# Fitting a minibinder to an arginine-rich face of a nucleotidyltransferase

A surface crowded with arginines poses an awkward problem: their charged tips need water or polar partners, while their long stems offer nonpolar packing. This site, on a predicted nucleotidyltransferase from Aeropyrum camini, combined such a helix with a small hydrophobic patch and a pair of aspartates. All structures and binding outcomes here were computed predictions, and none was measured experimentally.

Target sequence: MRDLMHSRGDLEKTVLRIIRQIVLEEAVKLGVEIDEIVLFGSRARGEAREDSDYDILVVVKGNVGRVERRILSTRIASRAARELLIPVDVIVTTVERWRKYSKTVGTVEEAAAGEGGSLVGNRPGDSGTLK

Starting binder, 71 residues: ESEKERLLYLFGKSVYKLIRQFFSDDDFDDDDDDDDDPPFSPEDIRILRRLLIKYLKELFRTFRWRIRAAA

Predicted starting complex, target first:
């Protein structure tokens, strides 16, 4: 048995770090500013296995239209699949939608708010988790 | 062989998820709120589908390379 308690946490942390970097790089290419990156779904609930999906909510600043959000999510998901060989579900929302829908049953925003942990876990610089 | 089978599984799953992500908001609404999200125009749909095809081709090329390298 490998040291799964140690290596499982390290692997996931490494994957999440790479996903975060992909998100930031693709956002720069599109001129989109990132507010927060949230892990949700089975991995956020602690129910994940090694091959479980990563469910990622990307919160962007400003009035980013639906087309641009879909382009961004598609670019991130494609890179993650190619570079990590792991299926990643990426949904891009805005700060306004995040605040508006985080308590609205049936939305991705509500699911992420209720079960999510920030990908940075700890966004560099602070206290984004209090909002 | 085992690695080849794993790579094929991951490729298939990645393709499925990319396609599902693309169509879940277009044809089936899981979120048809019009407040902040105007509907896609036919031109938007055409652009997005072309991007989907482009990325599916890139995904195939990458996994084909990796599967051949593992064999």
């Amino acid at each position: 048995m490998r040291d799964l308690m140690h290596s499982r946490g390290d692997l996931e942390k490494t994957v999440l770090r790479i996903i975060r970097q992909i998100v930031l790089e693709e956002a720069v290419k599109l001129g989109v500013e990132i507010d927060e990156i949230v892990l949700f779904g089975s991995r956020a609930r602690g129910e994940a296995r090694e091959d479980s999906d990563y469910d990622i909510l990307v919160v962007v600043k400003g009035n980013v239209g639906r087309v641009e959000r879909r382009i961004l999510s598609t670019r991130i998901a494609s890179r993650a699949a190619r570079e990590l060989l792991i299926p990643v579900d990426v949904i891009v929302t805005t700060v306004e939608r995040w605040r508006k829908y985080s308590k609205t049953v049936g939305t991705v925003e509500e699911a992420a708010a209720g079960e999510g942990g920030s990908l940075v876990g700890n966004r560099p610089g602070d206290s984004g988790t209090l909002k | 062989e085992s690695e080849k089978e794993r790579l094929l599984y991951l490729f298939g799953k990645s393709v499925y998820k990319l396609i599902r992500q693309f169509f879940s908001d277009d044809d089936f609404d899981d979120d048809d709120d019009d407040d902040d999200d105007p509907p896609f125009s036919p031109e938007d749909i055409r652009i997005l589908r072309r991007l989907l095809i482009k990325y599916l081709k890139e995904l195939f090329r990458t996994f084909r390379w990796r599967i051949r390298a593992a064999a």

The binder had two helices joined by an aspartate-rich loop. Its first helix offered Lys13, Lys17 and Arg20 to the target's acidic pair, Asp53 and Asp89. Its second followed the target's basic helix from Val67 to Arg82 and reached target Leu85. Each mutant was made from the incumbent, the best design up to that point.

## The acidic loop and the basic helix

The p.Asp34Tyr + p.Leu51Val mutant was predicted to bind more strongly than the starting design. In the binder's loop, Asp34 had no steady partner, whereas Tyr34 rested against target Tyr101. In the second helix, the smaller Val51 kept leucine's contact with target Ile71. The new aromatic contact may have helped, although neither change was tested alone. Both were carried forward.

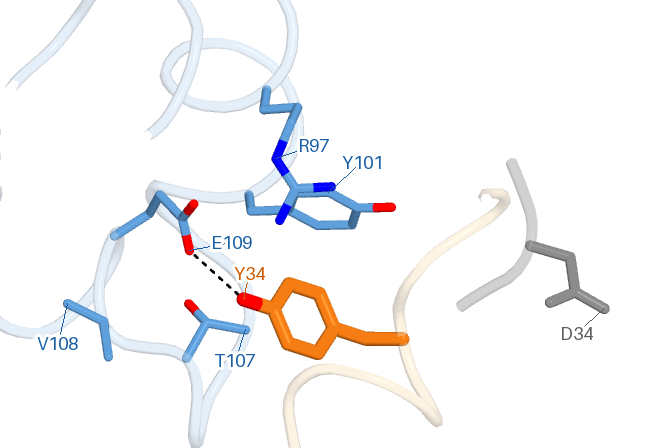
The p.Asp34Tyr change near target Arg97 and Tyr101, with the old side chain gray, the new one orange and target residues blue. In every panel, a dashed line is a polar contact in that particular model; the text counts only contacts that most of the models share.

With p.Lys13Arg + p.Tyr55Asp, the modelled binder performed much like the incumbent, which stayed. Binder Arg13 preserved the salt bridge to target Asp53 but gave up lysine's packing against Pro87. Midway along the second helix, Asp55 still touched target Thr74 and Ser78, without tyrosine's packing and hydrogen bond to Arg75. Binder Arg20 also lost target Asp89, and binder Phe22 lost target Thr74. The contacts did not explain why these losses cost so little.

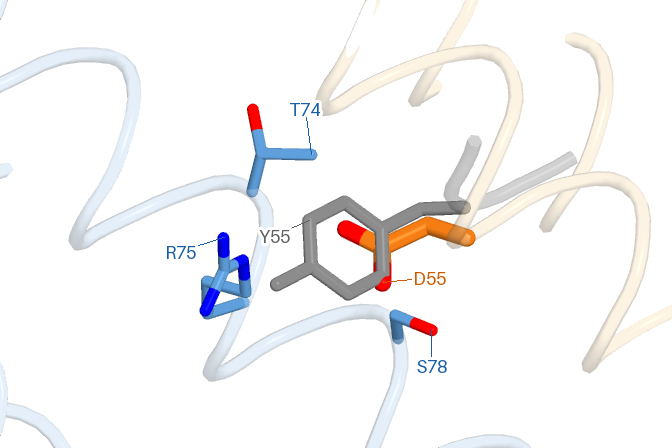
The p.Tyr55Asp change beside target Thr74, Arg75 and Ser78.

## The salt bridges and their hydrophobic neighbours

For p.Ser14Thr + p.Lys17Arg + p.Pro39Tyr, the prediction was greatly weakened binding, with no reliable pose. Binder Lys17 had bridged both target aspartates while lying against Pro87. Nearby, binder Ser14 had only grazed target Ala81 and Pro87, as loop residue Pro39 had grazed target Arg66. Arginine's broader head may have fitted the acidic pair poorly, but a branched threonine in the helix or the lost proline could also have mattered.

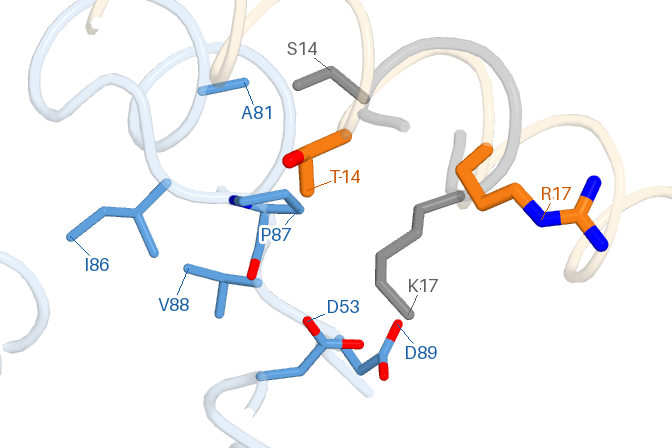
The p.Lys17Arg and p.Ser14Thr changes facing target Asp53, Ala81, Pro87 and Asp89.

The p.Asp36Glu + p.Glu58Gln mutant was computed to bind far less strongly than the incumbent and could not be placed with confidence. Binder Asp36 had only brushed target Tyr101, while Glu58, in the second helix, had paired with target Arg82. Neutral glutamine cannot make that salt bridge, though its effect could not be separated from that of the longer loop side chain.

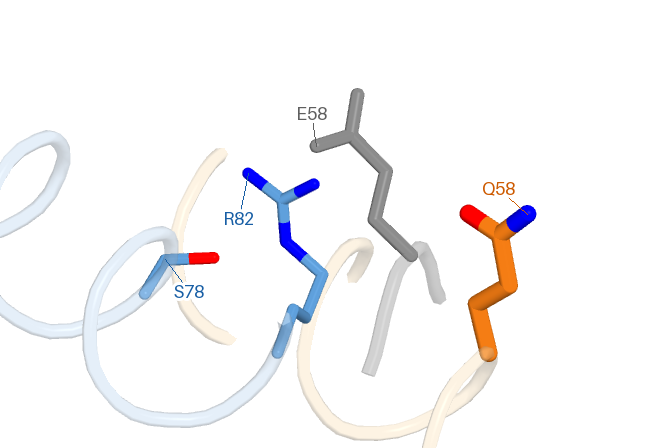
The p.Glu58Gln change beside target Ser78 and Arg82.

Carrying p.Lys13Arg + p.Phe22Ala, the binder fell far short of the incumbent in predicted binding, and its position became uncertain. Binder Arg13 had earlier kept lysine's bridge to target Asp53, so suspicion fell on the alanine. Phe22, in the first helix, had lain against target Arg70 and Thr74, with a backbone hydrogen bond to Arg70. Alanine could supply the backbone but little of the packing.

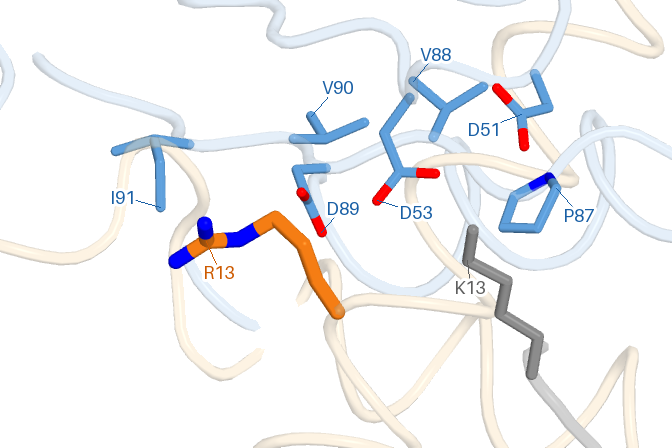
The p.Lys13Arg change among target Asp53, Pro87 and Asp89.

For p.Phe22Asp + p.Phe40Trp, computed binding was much weaker, and no dependable complex emerged. Aspartate at binder position 22 offered target Arg70 an opposite charge but again removed the ring. In the loop, tryptophan added bulk where Phe40 had fitted against target Arg66 and Val67. The result was consistent with a need for packing at position 22, though crowding at 40 remained possible.

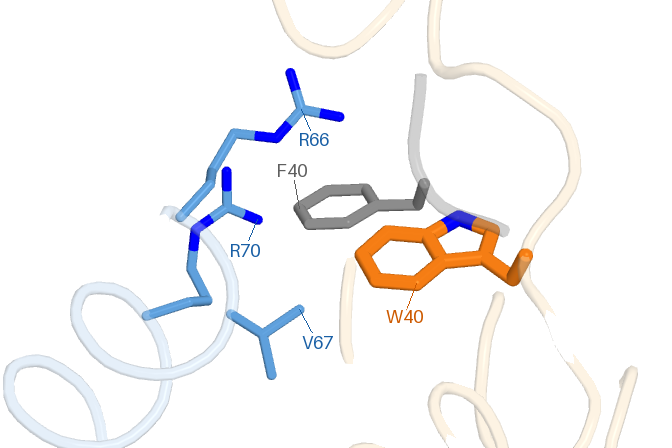
The p.Phe40Trp change next to target Arg66, Val67 and Arg70.

The p.Arg20Lys + p.Asp35Val + p.Arg66Glu mutant was expected to bind far more weakly, with its pose unresolved. Binder Arg20 had paired with target Asp89, loop residue Asp35 had lacked a steady contact, and the binder's own Arg66, late in the second helix, had leaned on target Leu85. Lysine and glutamate both have less reach than arginine, which may have compromised either contact.

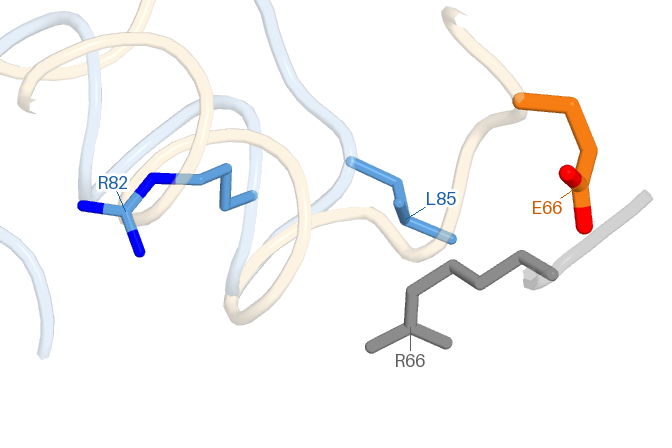
The binder's p.Arg66Glu change near target Arg82 and Leu85.

With p.Lys13His + p.Asp35Glu, the modelled binder badly underperformed the incumbent and found no convincing placement. The loop change conserved charge at a position with no regular partner. Histidine, shorter than lysine and mostly neutral, seemed the likelier cause, since binder Lys13 had reached across target Pro87 to pair with Asp53.

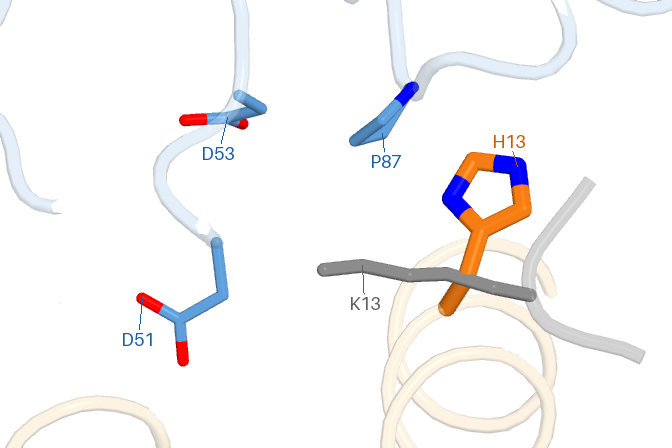
The p.Lys13His change with target Asp51, Asp53 and Pro87.

## Along the two binder helices

For p.Val51Tyr + p.Phe63Glu, predicted binding dropped sharply, leaving no trustworthy pose. Both changes altered nonpolar contacts of the second helix, where Val51 had met target Ile71 and Phe63 had covered target Leu85. Tyrosine may have been too large for the first site, and a carboxylate would be costly to bury at the second.

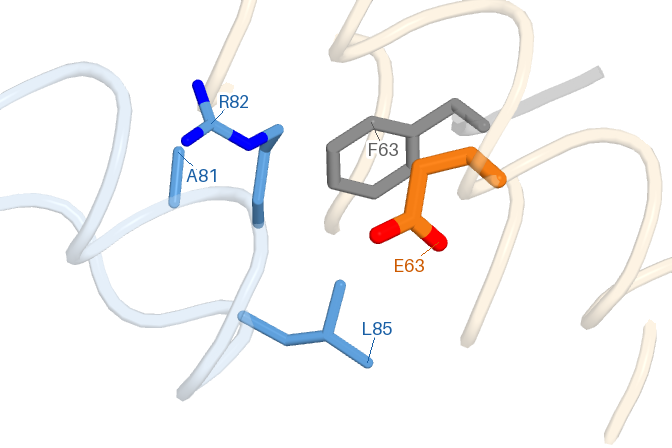
The p.Phe63Glu change against target Ala81, Arg82 and Leu85.

The p.Asp37Pro + p.Ile47Arg + p.Tyr55Asp mutant was predicted to bind more strongly and became the incumbent. Binder Ile47 had scarcely reached target Ile71, whereas Arg47 formed a salt bridge with Glu68, an acid on the target's largely basic helix. Binder Asp55 again kept target Thr74 and Ser78 while losing Arg75. In the loop, Pro37 surrendered aspartate's bridges to target Arg69 and Arg97 and most of its contact with target Arg66.

Elsewhere, binder Leu7, Leu10 and Phe63 gained packing against target Leu85, Ile86 and Ala81, respectively, and binder Lys54 no longer sat near the like-charged target Arg75. Binder Lys17 left target Pro87, and binder Glu58 lost its bridge to target Arg82, so that bridge appeared dispensable here. The new ion pair and wider packing plausibly outweighed the losses, but the credit belonged to the changes together.

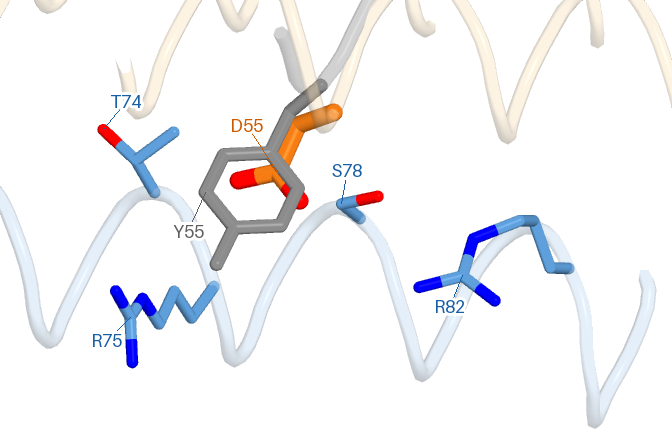
The p.Tyr55Asp change with target Thr74, Arg75, Ser78 and Arg82.

With p.Lys17Tyr + p.Asp44Met, the binder performed far below the new incumbent in the prediction, and its docking was uncertain. Tyrosine removed the charge with which binder Lys17 had held target Asp53 and Asp89. Methionine replaced binder Asp44 against target Val67, a chemically reasonable neighbour, so the lost salt bridges were the more persuasive explanation.

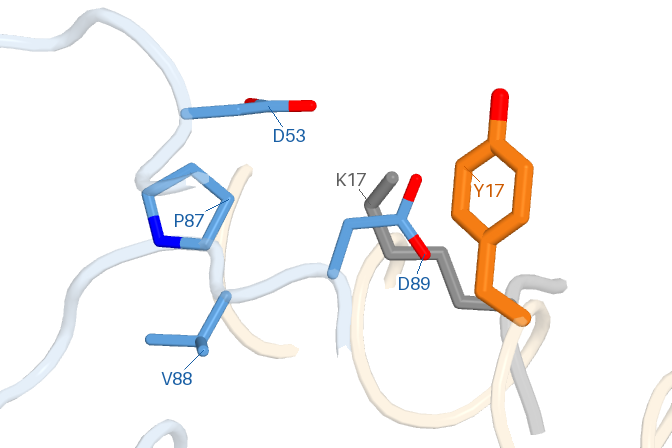
The p.Lys17Tyr change facing target Asp53, Pro87 and Asp89.

For p.Tyr34His + p.Asp55Leu, modelled binding was severely weakened, without a credible pose. Binder Tyr34 by then had no steady contact, while Asp55 sat against target Thr74 and Ser78. Tyrosine and aspartate, both accepted at 55, can form side-chain hydrogen bonds. Leucine cannot and may have suited this polar patch poorly, although the loop change was not excluded.

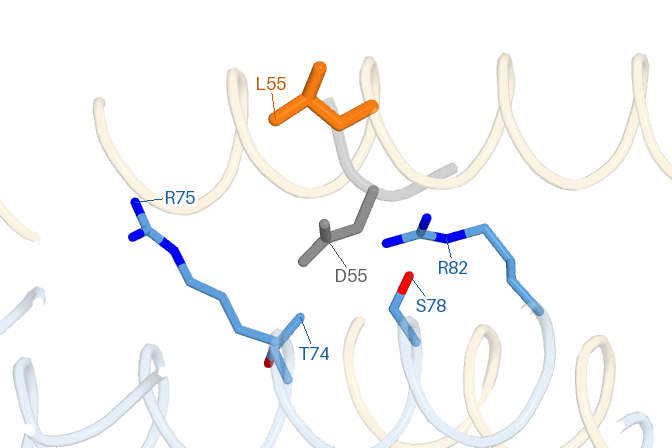
The p.Asp55Leu change beside target Thr74, Arg75 and Ser78.

The p.Gln21Asn + p.Leu48Tyr mutant was computed to bind more strongly than the incumbent, and both changes were kept. In the first helix, the shorter Asn21 retained a backbone hydrogen bond to target Arg70 but lost glutamine's bonds to target Ser73 and the Val90 backbone. In the second, Leu48 had touched target Val67 and Arg70, whereas Tyr48 lay against Arg70 and Ile71. An aromatic ring offers a broad face to such side chains, which may have repaid the lost bonds.

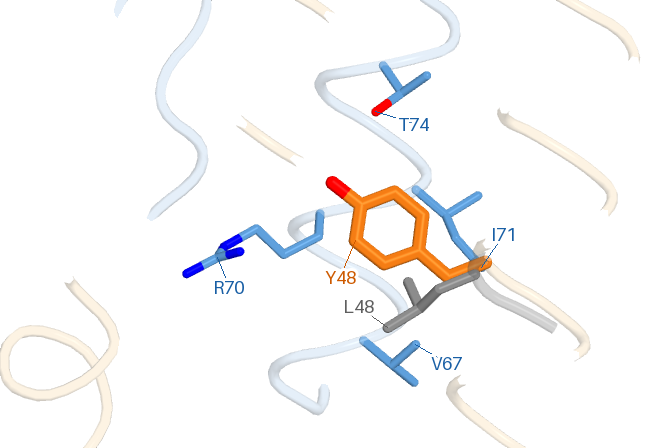
The p.Leu48Tyr change among target Val67, Arg70, Ile71 and Thr74.

## The rim of the interface

With p.Asp32Asn + p.Asp44Glu, the binder roughly matched the incumbent in predicted binding and did not replace it. Loop position 32 lost a glancing contact with target Lys100, binder Glu44 met target Val67 as aspartate had, and binder Pro37 settled against target Arg66. These conservative changes apparently disturbed little.

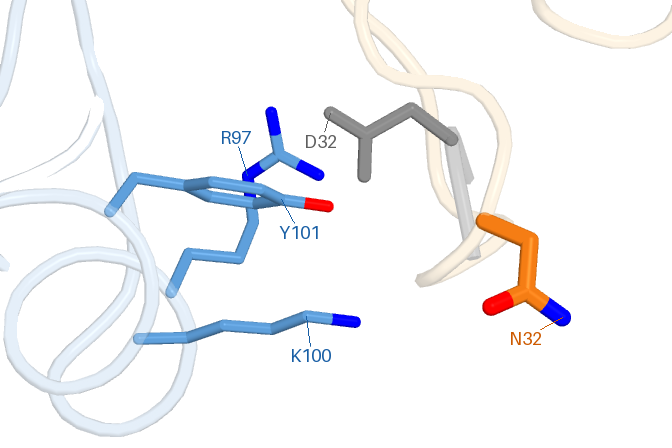
The p.Asp32Asn change near target Arg97, Lys100 and Tyr101.

For p.Asp25Ala + p.Phe60His + p.Thr62Asp, expected binding was essentially unchanged, and the incumbent stood. Binder positions 25 and 60 had no steady target contact before or after. Binder Asp62 added a salt bridge to threonine's packing against target Arg82, and binder Arg66 gained a hydrogen bond to that residue's backbone. The cost of displacing water may have cancelled these gains.

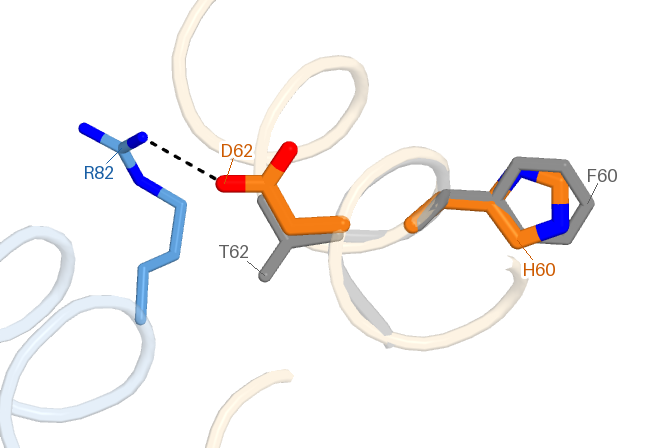
The p.Thr62Asp and p.Phe60His changes with target Arg82.

The p.Asp32Asn + p.Pro38Gly mutant was predicted to bind about as strongly as the incumbent and was not retained. The pose shifted, though binder Gly38 kept proline's backbone hydrogen bond to target Arg66. Binder Asn32 exchanged a faint contact with target Lys100 for a backbone hydrogen bond to Arg97, and binder Tyr34 met target Tyr101, Thr107 and the Val108 backbone. In return, binder Arg20 lost target Asp89, and binder Asp27 lost target Arg66 and Arg70, seemingly an even trade.

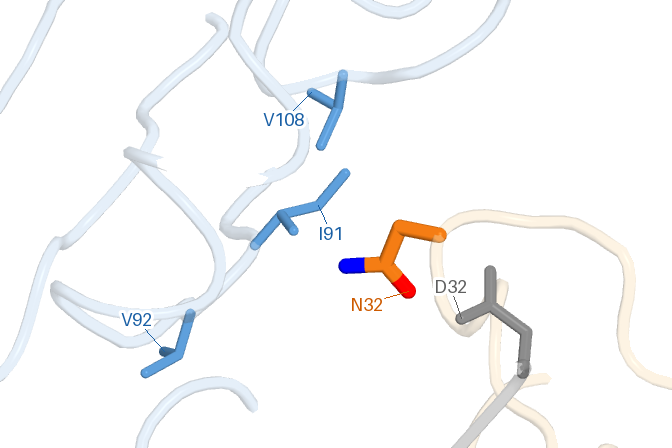
The p.Asp32Asn change with target Ile91, Val92 and Val108.

## The whole interface

The best design was p.Gln21Asn + p.Asp34Tyr + p.Asp37Pro + p.Ile47Arg + p.Leu48Tyr + p.Leu51Val + p.Tyr55Asp. It had a confidently modelled interface and was predicted to bind far better than the start.

Final sequence: ESEKERLLYLFGKSVYKLIRNFFSDDDFDDDDDYDDPPPFSPEDIRRYRRVLIKDLKELFRTFRWRIRAAA

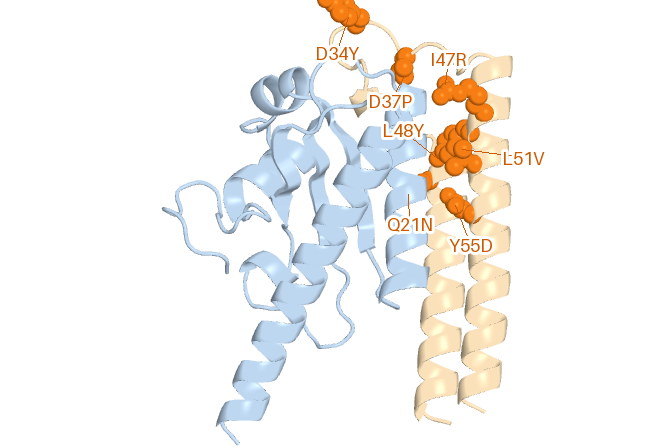
The final complex, with the target pale blue, the binder pale orange and side chains that differ from the start as orange spheres.

The predictions favored matching charge locally. Binder Lys13, Lys17 and Arg20 served target Asp53 and Asp89, binder Arg47 paired with target Glu68, and the loop's Asp27 and Asp30 engaged target Arg66, with Asp27 also reaching Arg70. Binder position 55 appeared to prefer a side chain able to hydrogen-bond, and its aspartate bridged to target Arg75 in the final complex.

They also favored nonpolar packing, with binder Phe40, Tyr48 and a compact Val51 along the target's basic helix, and binder Leu7, Leu10 and Phe63 around target Leu85. They disfavored mutants that replaced binder Lys17, removed the charge at 13 or the ring at 22, or put acids against target Leu85. Because changes always came in groups, each of these preferences remained an inference.